# Nanobody design against endothelial differentiation-related factor 1

The target is endothelial differentiation-related factor 1.

Target sequence: MGAAGQNKQHSITKNTAKLDRETEELHHDRVTLEVGKVIQRGRQSKGLTQKDLATKINEKPQVIADYESGRAIPNNQVLGKIERAIGLKLRGKDIGKPIEKGPKAK

Starting nanobody, numbered sequentially along the chain: QVQLQESGGGLVQAGGSLRLSCAASGTTVSIYNMGWYRQAPGKEREFVATISSGGRTYYADSVKGRFTISRDNAKNTVYLQMNSLKPEDTAVYYCAVIDFSDPPPDYWGQGTQVTVSS

Predicted starting complex, target first:
């Protein structure tokens, strides 16, 4: 079989260049509109302004605005703080579902 | 203990109005965020309207322009004025105190039935 050398050289050279370019282009996704809307709805259902929520989680108000509008690149620590403050999941497959049930009677 | 007593529900024709009241005892409504929530049979409870301790109000999209939440601090009472009622507004309506103390308990009343006939 006289074909031994021809496939190796072409495949190796092309694949290396393509992989490097694709890795650089797939960096970060912004907060989705779905997540931003869940944050807004959860905040409003608790009567909180964006400043109120930001103060509760020790962030600047602009951070909340950026998350709600979908402009932010998400940070897991910030998302976790928002989840706890509004009582809704913001990550995984259950986005928008309660972490706790609604207001409790006592 | 915090107690909330809703009143003002009943049967009303579509297009009509009702005003719900939530009288509070054991707490002061002016220092907490307060809210109205509703639950129709077979559905999840949904937020209707909230009022912050600072007076800012928020409404669910389905009720904007028709419902108004307000607070009378002298009477320690929260109200929900419901205008242009639709059959889809039929539900048990609950008043709630929203407390963000850590760990925060939330308090809500026994509810008042609103039924809107076509």
């Amino acid at each position: 079989m006289g074909a031994a050398g021809q496939n190796k050289q072409h495949s190796i050279t092309k694949n290396t260049a393509k992989l490097d370019r694709e890795t650089e282009e797939l960096h970060h996704d912004r907060v989705t509109l779905e997540v931003g809307k869940v944050i807004q709805r959860g905040r409003q259902s608790k009567g909180l302004t964006q400043k109120d929520l930001a103060t509760k989680i020790n962030e600047k108000p602009q951070v909340i605005a950026d998350y709600e509008s979908g402009r932010a690149i998400p940070n897991n620590q910030v998302l976790g703080k928002i989840e706890r403050a509004i009582g809704l999941k913001l990550r995984g497959k259950d986005i928008g579902k309660p972490i706790e049930k609604g207001p409790k009677a006592k | 203990q915090v107690q909330l007593q809703e009143s003002g529900g009943g049967l009303v024709q579509a297009g009509g109005s009702l005003r719900l009241s939530c009288a509070a005892s054991g707490t002061t409504v002016s220092i907490y965020n307060m809210g109205w929530y509703r639950q129709a049979p077979g559905k999840e409870r949904e937020f209707v309207a909230t009022i912050s301790s600072g007076g800012r109000t928020y409404y669910a999209d389905s009720v904007k322009g028709r419902f108004t939440i307000s607070r009378d601090n002298a009477k320690n009472t929260v109200y929900l004025q419901m205008n242009s009622l639709k059959p889809e507004d039929t539900a048990v309506y609950y008043c709630a105190v929203i407390d963000f103390s850590d760990p925060p308990p939330d308090y809500w009343g026994q509810g008042t039935q609103v039924t809107v006939s076509s």

All structures and effects described here come from computation, and none was measured in an experiment.

## 1. G54S and P104G

What happens when the binder takes G54S in CDR2 and P104G in CDR3, where neither old residue holds a lasting target contact?

Predicted binding is improved, and this variant becomes the template for further changes. S54 stays out of contact, G104 grazes target K104, and binder F100 gains packing on target A85. Replacing a rigid proline may let CDR3 settle differently, though either change could be responsible.

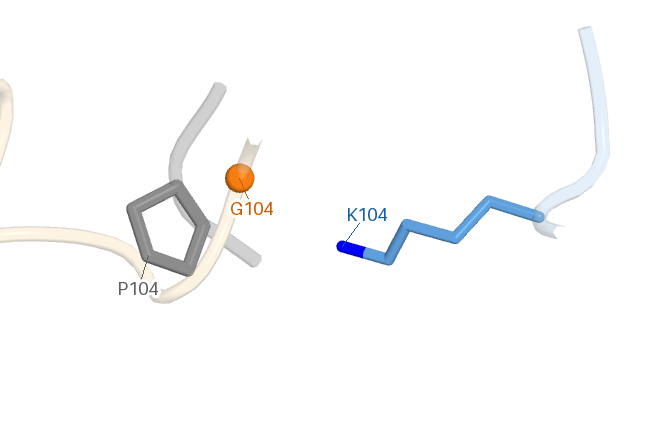
Binder change P104G near target K104, with the old side chain gray, the new one orange and target residues blue. Throughout, dashed lines are the polar contacts of just the one model drawn; the text counts only contacts that most of the models share.

## 2. F100G and S101G

Binder F100 packs against target K46, L48, K56 and A85, and both F100 and S101 hydrogen-bond to K56 through their backbones. What if both become glycine?

The variant is a poorer predicted binder and is dropped. G100 keeps its backbone bond, but the ring's packing disappears, G101 only brushes K56, and binder D106 loses a salt bridge to target K46. These losses plausibly explain the decline.

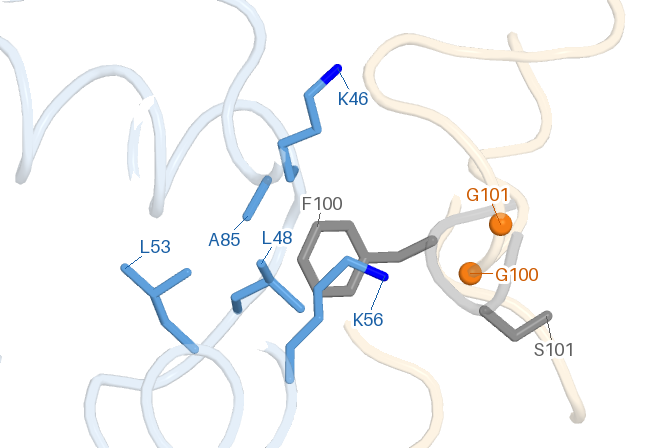
F100G and S101G with target K46, L48, L53, K56 and A85.

## 3. I31S, I98P, F100G and S101G

How do the same glycines fare alongside I31S and I98P? Binder I31 has no regular target contact, while I98 rests against target K46.

This combination is predicted to stabilize the complex and becomes the template. P98 still packs on K46, but S31 and the glycines make no steady contact. Binder Y58 loses a hydrogen bond to the target's L48 backbone, and binder D106 loses its salt bridge. Contacts do not explain the gain. Comparison with variant 2 points to I31S, I98P or both, perhaps through proline shaping CDR3.

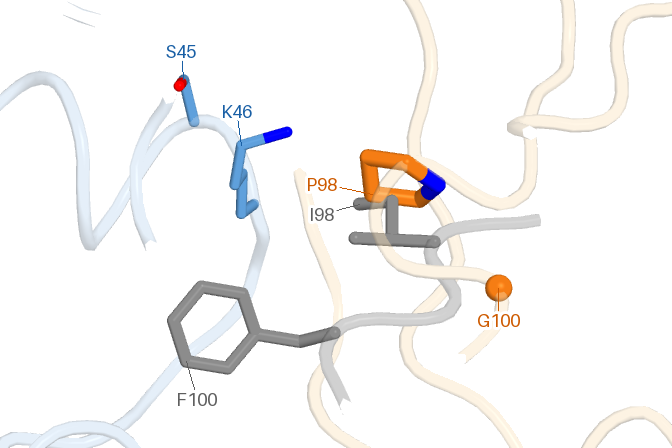
F100G and I98P with target S45 and K46.

## 4. Y32N and S52N

Binder Y32 makes no sustained contact, and S52 lightly touches target G47 and T49. What does asparagine do at both positions?

The result is a better predicted binder, so both changes are kept. N32 remains out of contact, N52 extends its light touch to target D52, and binder framework residue E44 gains a salt bridge to target K97. That charge pair may help, but neither change is tested alone.

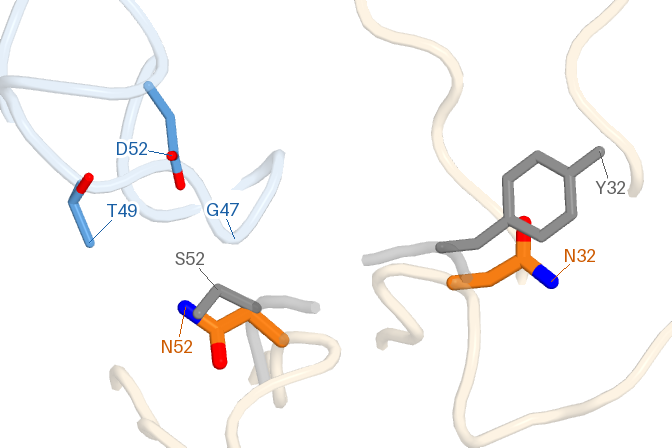
S52N and Y32N with target G47, T49 and D52.

## 5. N52S, P98D, G101K and D106W

Binder P98 packs against target K46, which G101 and D106 also graze. G101 skims target R84 and A85 too, and N52 lies by target G47, T49 and D52. What follows from N52S, P98D, G101K and D106W?

Predicted binding is greatly reduced, and the template stands. D98 forms a salt bridge with K46 and S52 packs on G47, while K101 and W106 contribute little contact. The pose shifts: binder N33 and T50 lose their packing on G47, and T50 its bond to the target's Q44 backbone. The new charge pair apparently cannot compensate.

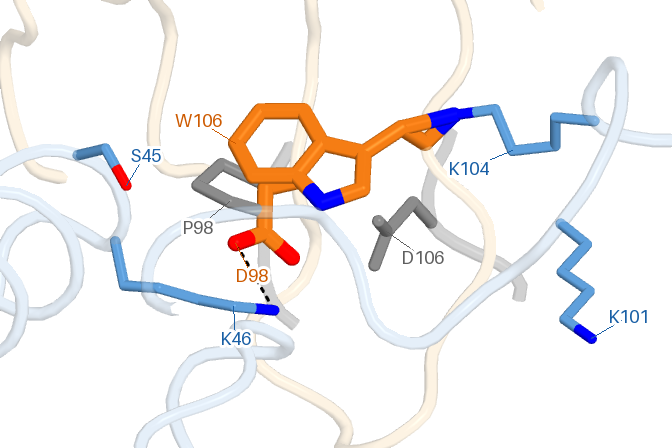
P98D and D106W with target S45, K46, K101 and K104.

## 6. N52S, Y58F, P98I and G100D

Binder Y58 lies against target Q44, G47 and L48, and P98 against K46. N52 and G100 make only glancing contacts. What do N52S, Y58F, P98I and G100D do together?

They are predicted to destabilize the complex strongly and are discarded. F58 keeps the ring's contacts and adds target T49, I98 packs on K46, and the D100 backbone bonds to target K56. However, the binder shifts, and its N33 loses both packing and a hydrogen bond at G47. That may outweigh the gains, though no single change can be blamed.

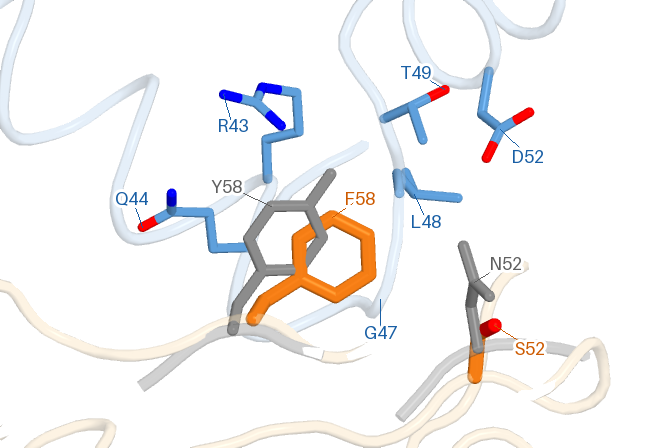
Y58F and N52S with target R43, Q44, G47, L48, T49 and D52.

## 7. Y58Q

What if glutamine alone replaces binder Y58, the ring covering target Q44, G47 and L48?

The variant is a far poorer predicted binder and is set aside. It has no reliable modelled pose. Glycine leaves the target backbone exposed, and a flat ring probably covers that surface better than a flexible polar chain does.

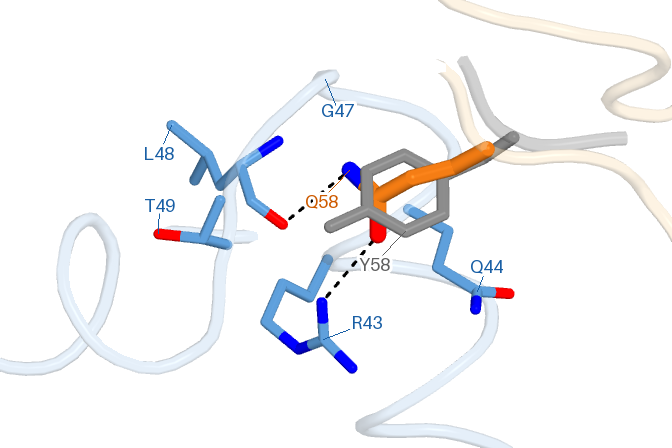
Y58Q with target R43, Q44, G47, L48 and T49.

## 8. G100F

Binder G100 skims target K46, K56, R84, A85 and I86. What does restoring phenylalanine do?

Predicted binding improves, and G100F joins the template. F100 makes no persistent target contact here, so direct packing does not explain the result. It may instead restrict a flexible, glycine-rich loop.

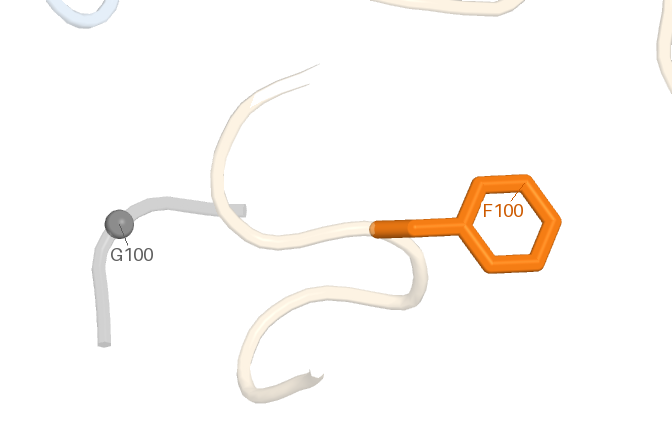
G100F, with no target residue near enough to be drawn.

## 9. P98V

Binder P98 sits against target K46. How does valine, similar in size, compare?

Predicted binding is sharply reduced, so proline stays. V98 still packs on K46, and binder N52 gains a bond to the target's G47 backbone, but binder D99 switches its salt bridge from target K46 to K56. Proline's constrained backbone probably helps aim the neighboring aspartate at K46.

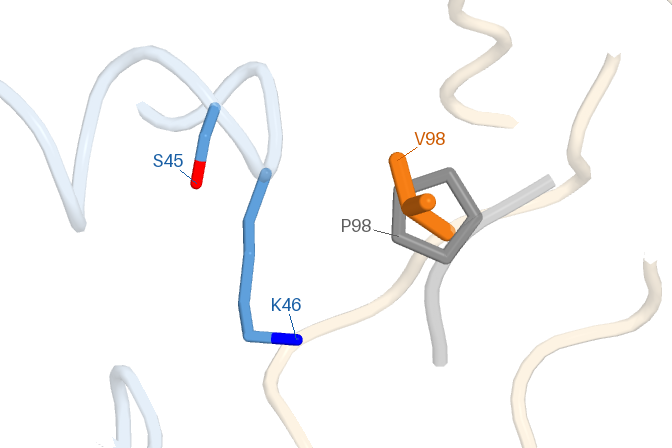
P98V with target S45 and K46.

## 10. N52Q

Binder N52 just reaches target G47, T49 and D52. What comes of lengthening it by one carbon, to glutamine?

The change is predicted to destabilize the complex greatly and is rejected. Q52 hydrogen-bonds to the G47 backbone and to D52, so the contacts alone do not account for this. Fixing and partly burying a longer polar chain may cost more than the bonds return.

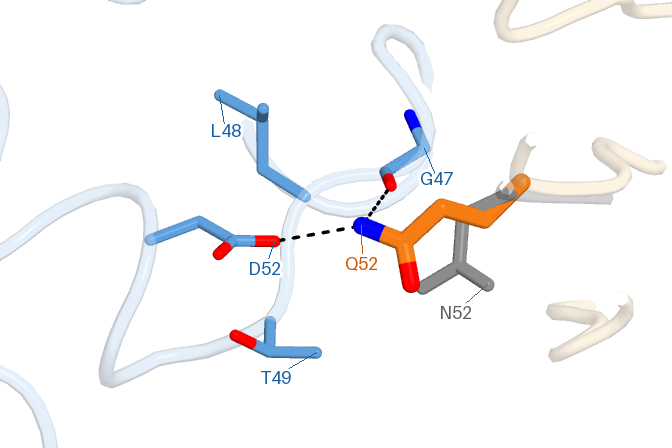
N52Q with target G47, L48, T49 and D52.

## 11. P103L

Binder P103 has no stable contact with the target. What is the effect of leucine there?

This is a poorer predicted binder, and P103 is retained. L103 also finds no steady partner. Binder F100 gains packing on target K56 and A85, but binder D102 loses its salt bridge to K56. Again, a proline seems to position an adjacent aspartate.

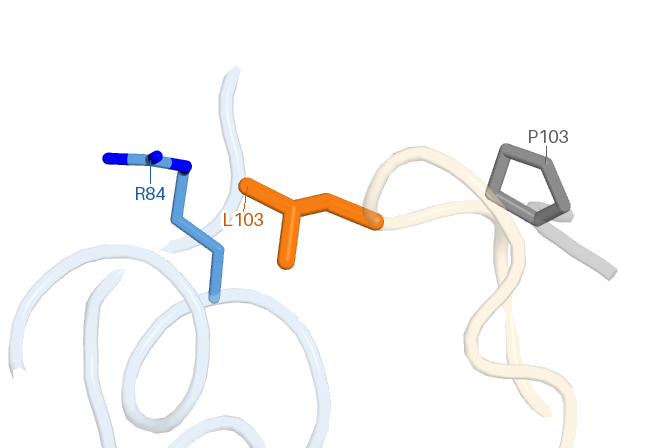
P103L with target R84.

## 12. N52F, Y58N, P103I and G104F

Binder N52 grazes target G47, T49 and D52, Y58 covers Q44, G47 and L48, and P103 and G104 lack steady contacts. How do N52F, Y58N, P103I and G104F fare?

Predicted binding falls steeply, leaving the template in place. No dependable pose emerges. Losing the Y58 ring is a plausible cause, given variant 7, but the other changes may contribute.

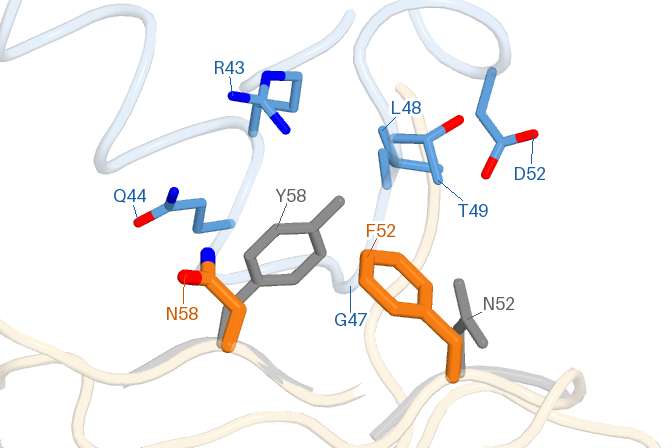
Y58N and N52F overlaid on the template's pose, with target R43, Q44, G47, L48, T49 and D52.

## 13. Y58S and P98N

What if small polar residues, through Y58S and P98N, replace the binder's packing against target Q44, G47, L48 and K46?

The variant is a much poorer predicted binder and is not kept. Its placement on the target is uncertain. Serine probably covers too little surface, and asparagine lacks proline's backbone constraint.

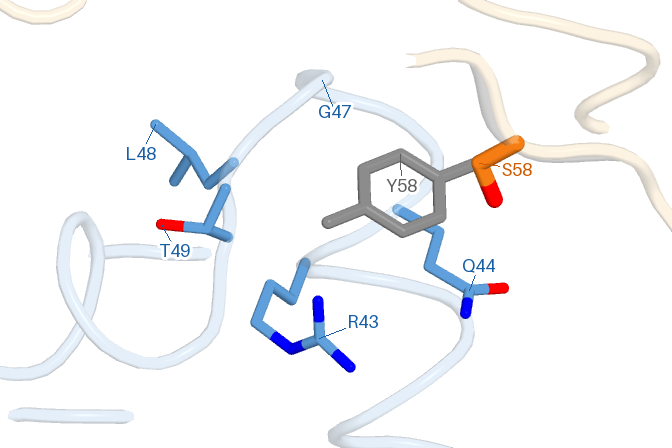
Y58S overlaid on the template's pose, with target R43, Q44, G47, L48 and T49.

## 14. R56G, D99R, D102E and D106N

Binder D99 and D102 form salt bridges with target K46 and K56, respectively. Binder R56 brushes target T49, and D106 brushes target K104. What do R56G, D99R, D102E and D106N bring?

Marked destabilization of the complex is predicted, so none is adopted. The pose moves, and both salt bridges give way to bonds from the R99 and E102 backbones to K46. G56 and N106 hold no contact, and binder E44 parts from target K97. Arginine is probably ill-suited to facing lysines, although its effect is not isolated.

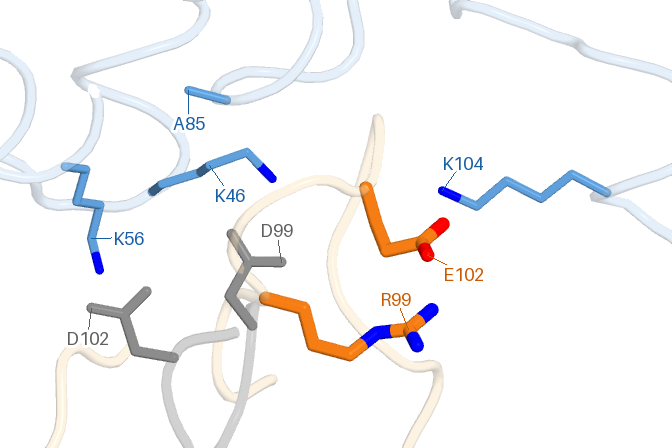
D99R and D102E with target K46, K56, A85 and K104.

## 15. Y58L

What happens when leucine takes the place of binder Y58 against target Q44, G47 and L48?

Predicted binding is heavily reduced, and tyrosine remains. The variant cannot be placed with confidence. Hydrophobicity alone seems insufficient, since branched leucine lacks the ring's broad, flat face.

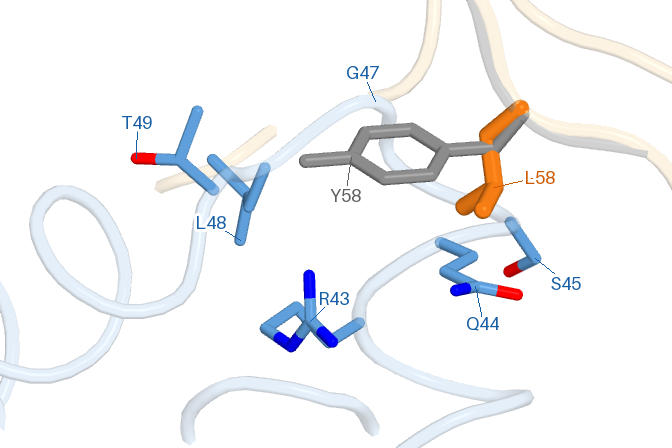
Y58L overlaid on the template's pose, with target R43, Q44, S45, G47, L48 and T49.

## 16. Y58T and P98I

With binder Y58 on target Q44, G47 and L48, and P98 on K46, how does the branched pair Y58T and P98I perform?

It gives a far poorer predicted binder, and the template is unchanged. No trustworthy pose results. This fits the separate costs of removing the ring and the proline in variants 7, 9 and 15.

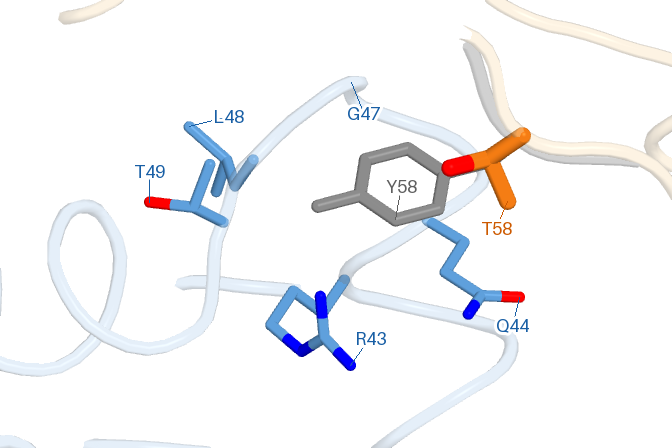
Y58T overlaid on the template's pose, with target R43, Q44, G47, L48 and T49.

## The resulting design

The best design is variant 8, a far better predicted binder than the start, with a confidently modelled interface. It carries I31S, Y32N, S52N, G54S, I98P, S101G and P104G.

Final sequence: QVQLQESGGGLVQAGGSLRLSCAASGTTVSSNNMGWYRQAPGKEREFVATINSSGRTYYADSVKGRFTISRDNAKNTVYLQMNSLKPEDTAVYYCAVPDFGDPGPDYWGQGTQVTVSS

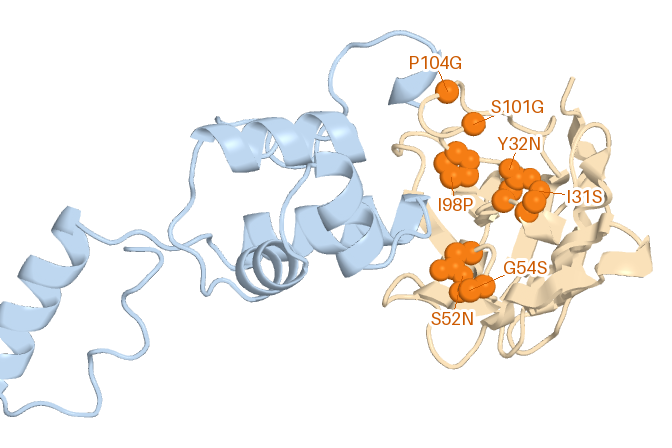
The final complex, with the target pale blue, the binder pale orange and side chains that differ from the start as orange spheres.

## What this target wants

The predictions favor a close fit around target Q44 to L48, where a helix ends in a loop. Binder N33, Y37 and T50 hydrogen-bond to the backbone there, while F47 and Y58 supply aromatic packing. Position 58 appears to need a flat ring, and every nonaromatic replacement leaves the pose uncertain.

They also favor acidic partners for the target's lysines: binder D99 for K46, D102 for K56 and E44 for K97. Prolines at binder positions 98 and 103 seem to hold the two aspartates in place. Phenylalanine is preferred to glycine at 100, and asparagine to glutamine at 52.

The changes to avoid are those that remove the Y58 ring, replace these prolines or shift the binder away from target G47. An added hydrogen bond or salt bridge does not by itself improve predicted binding.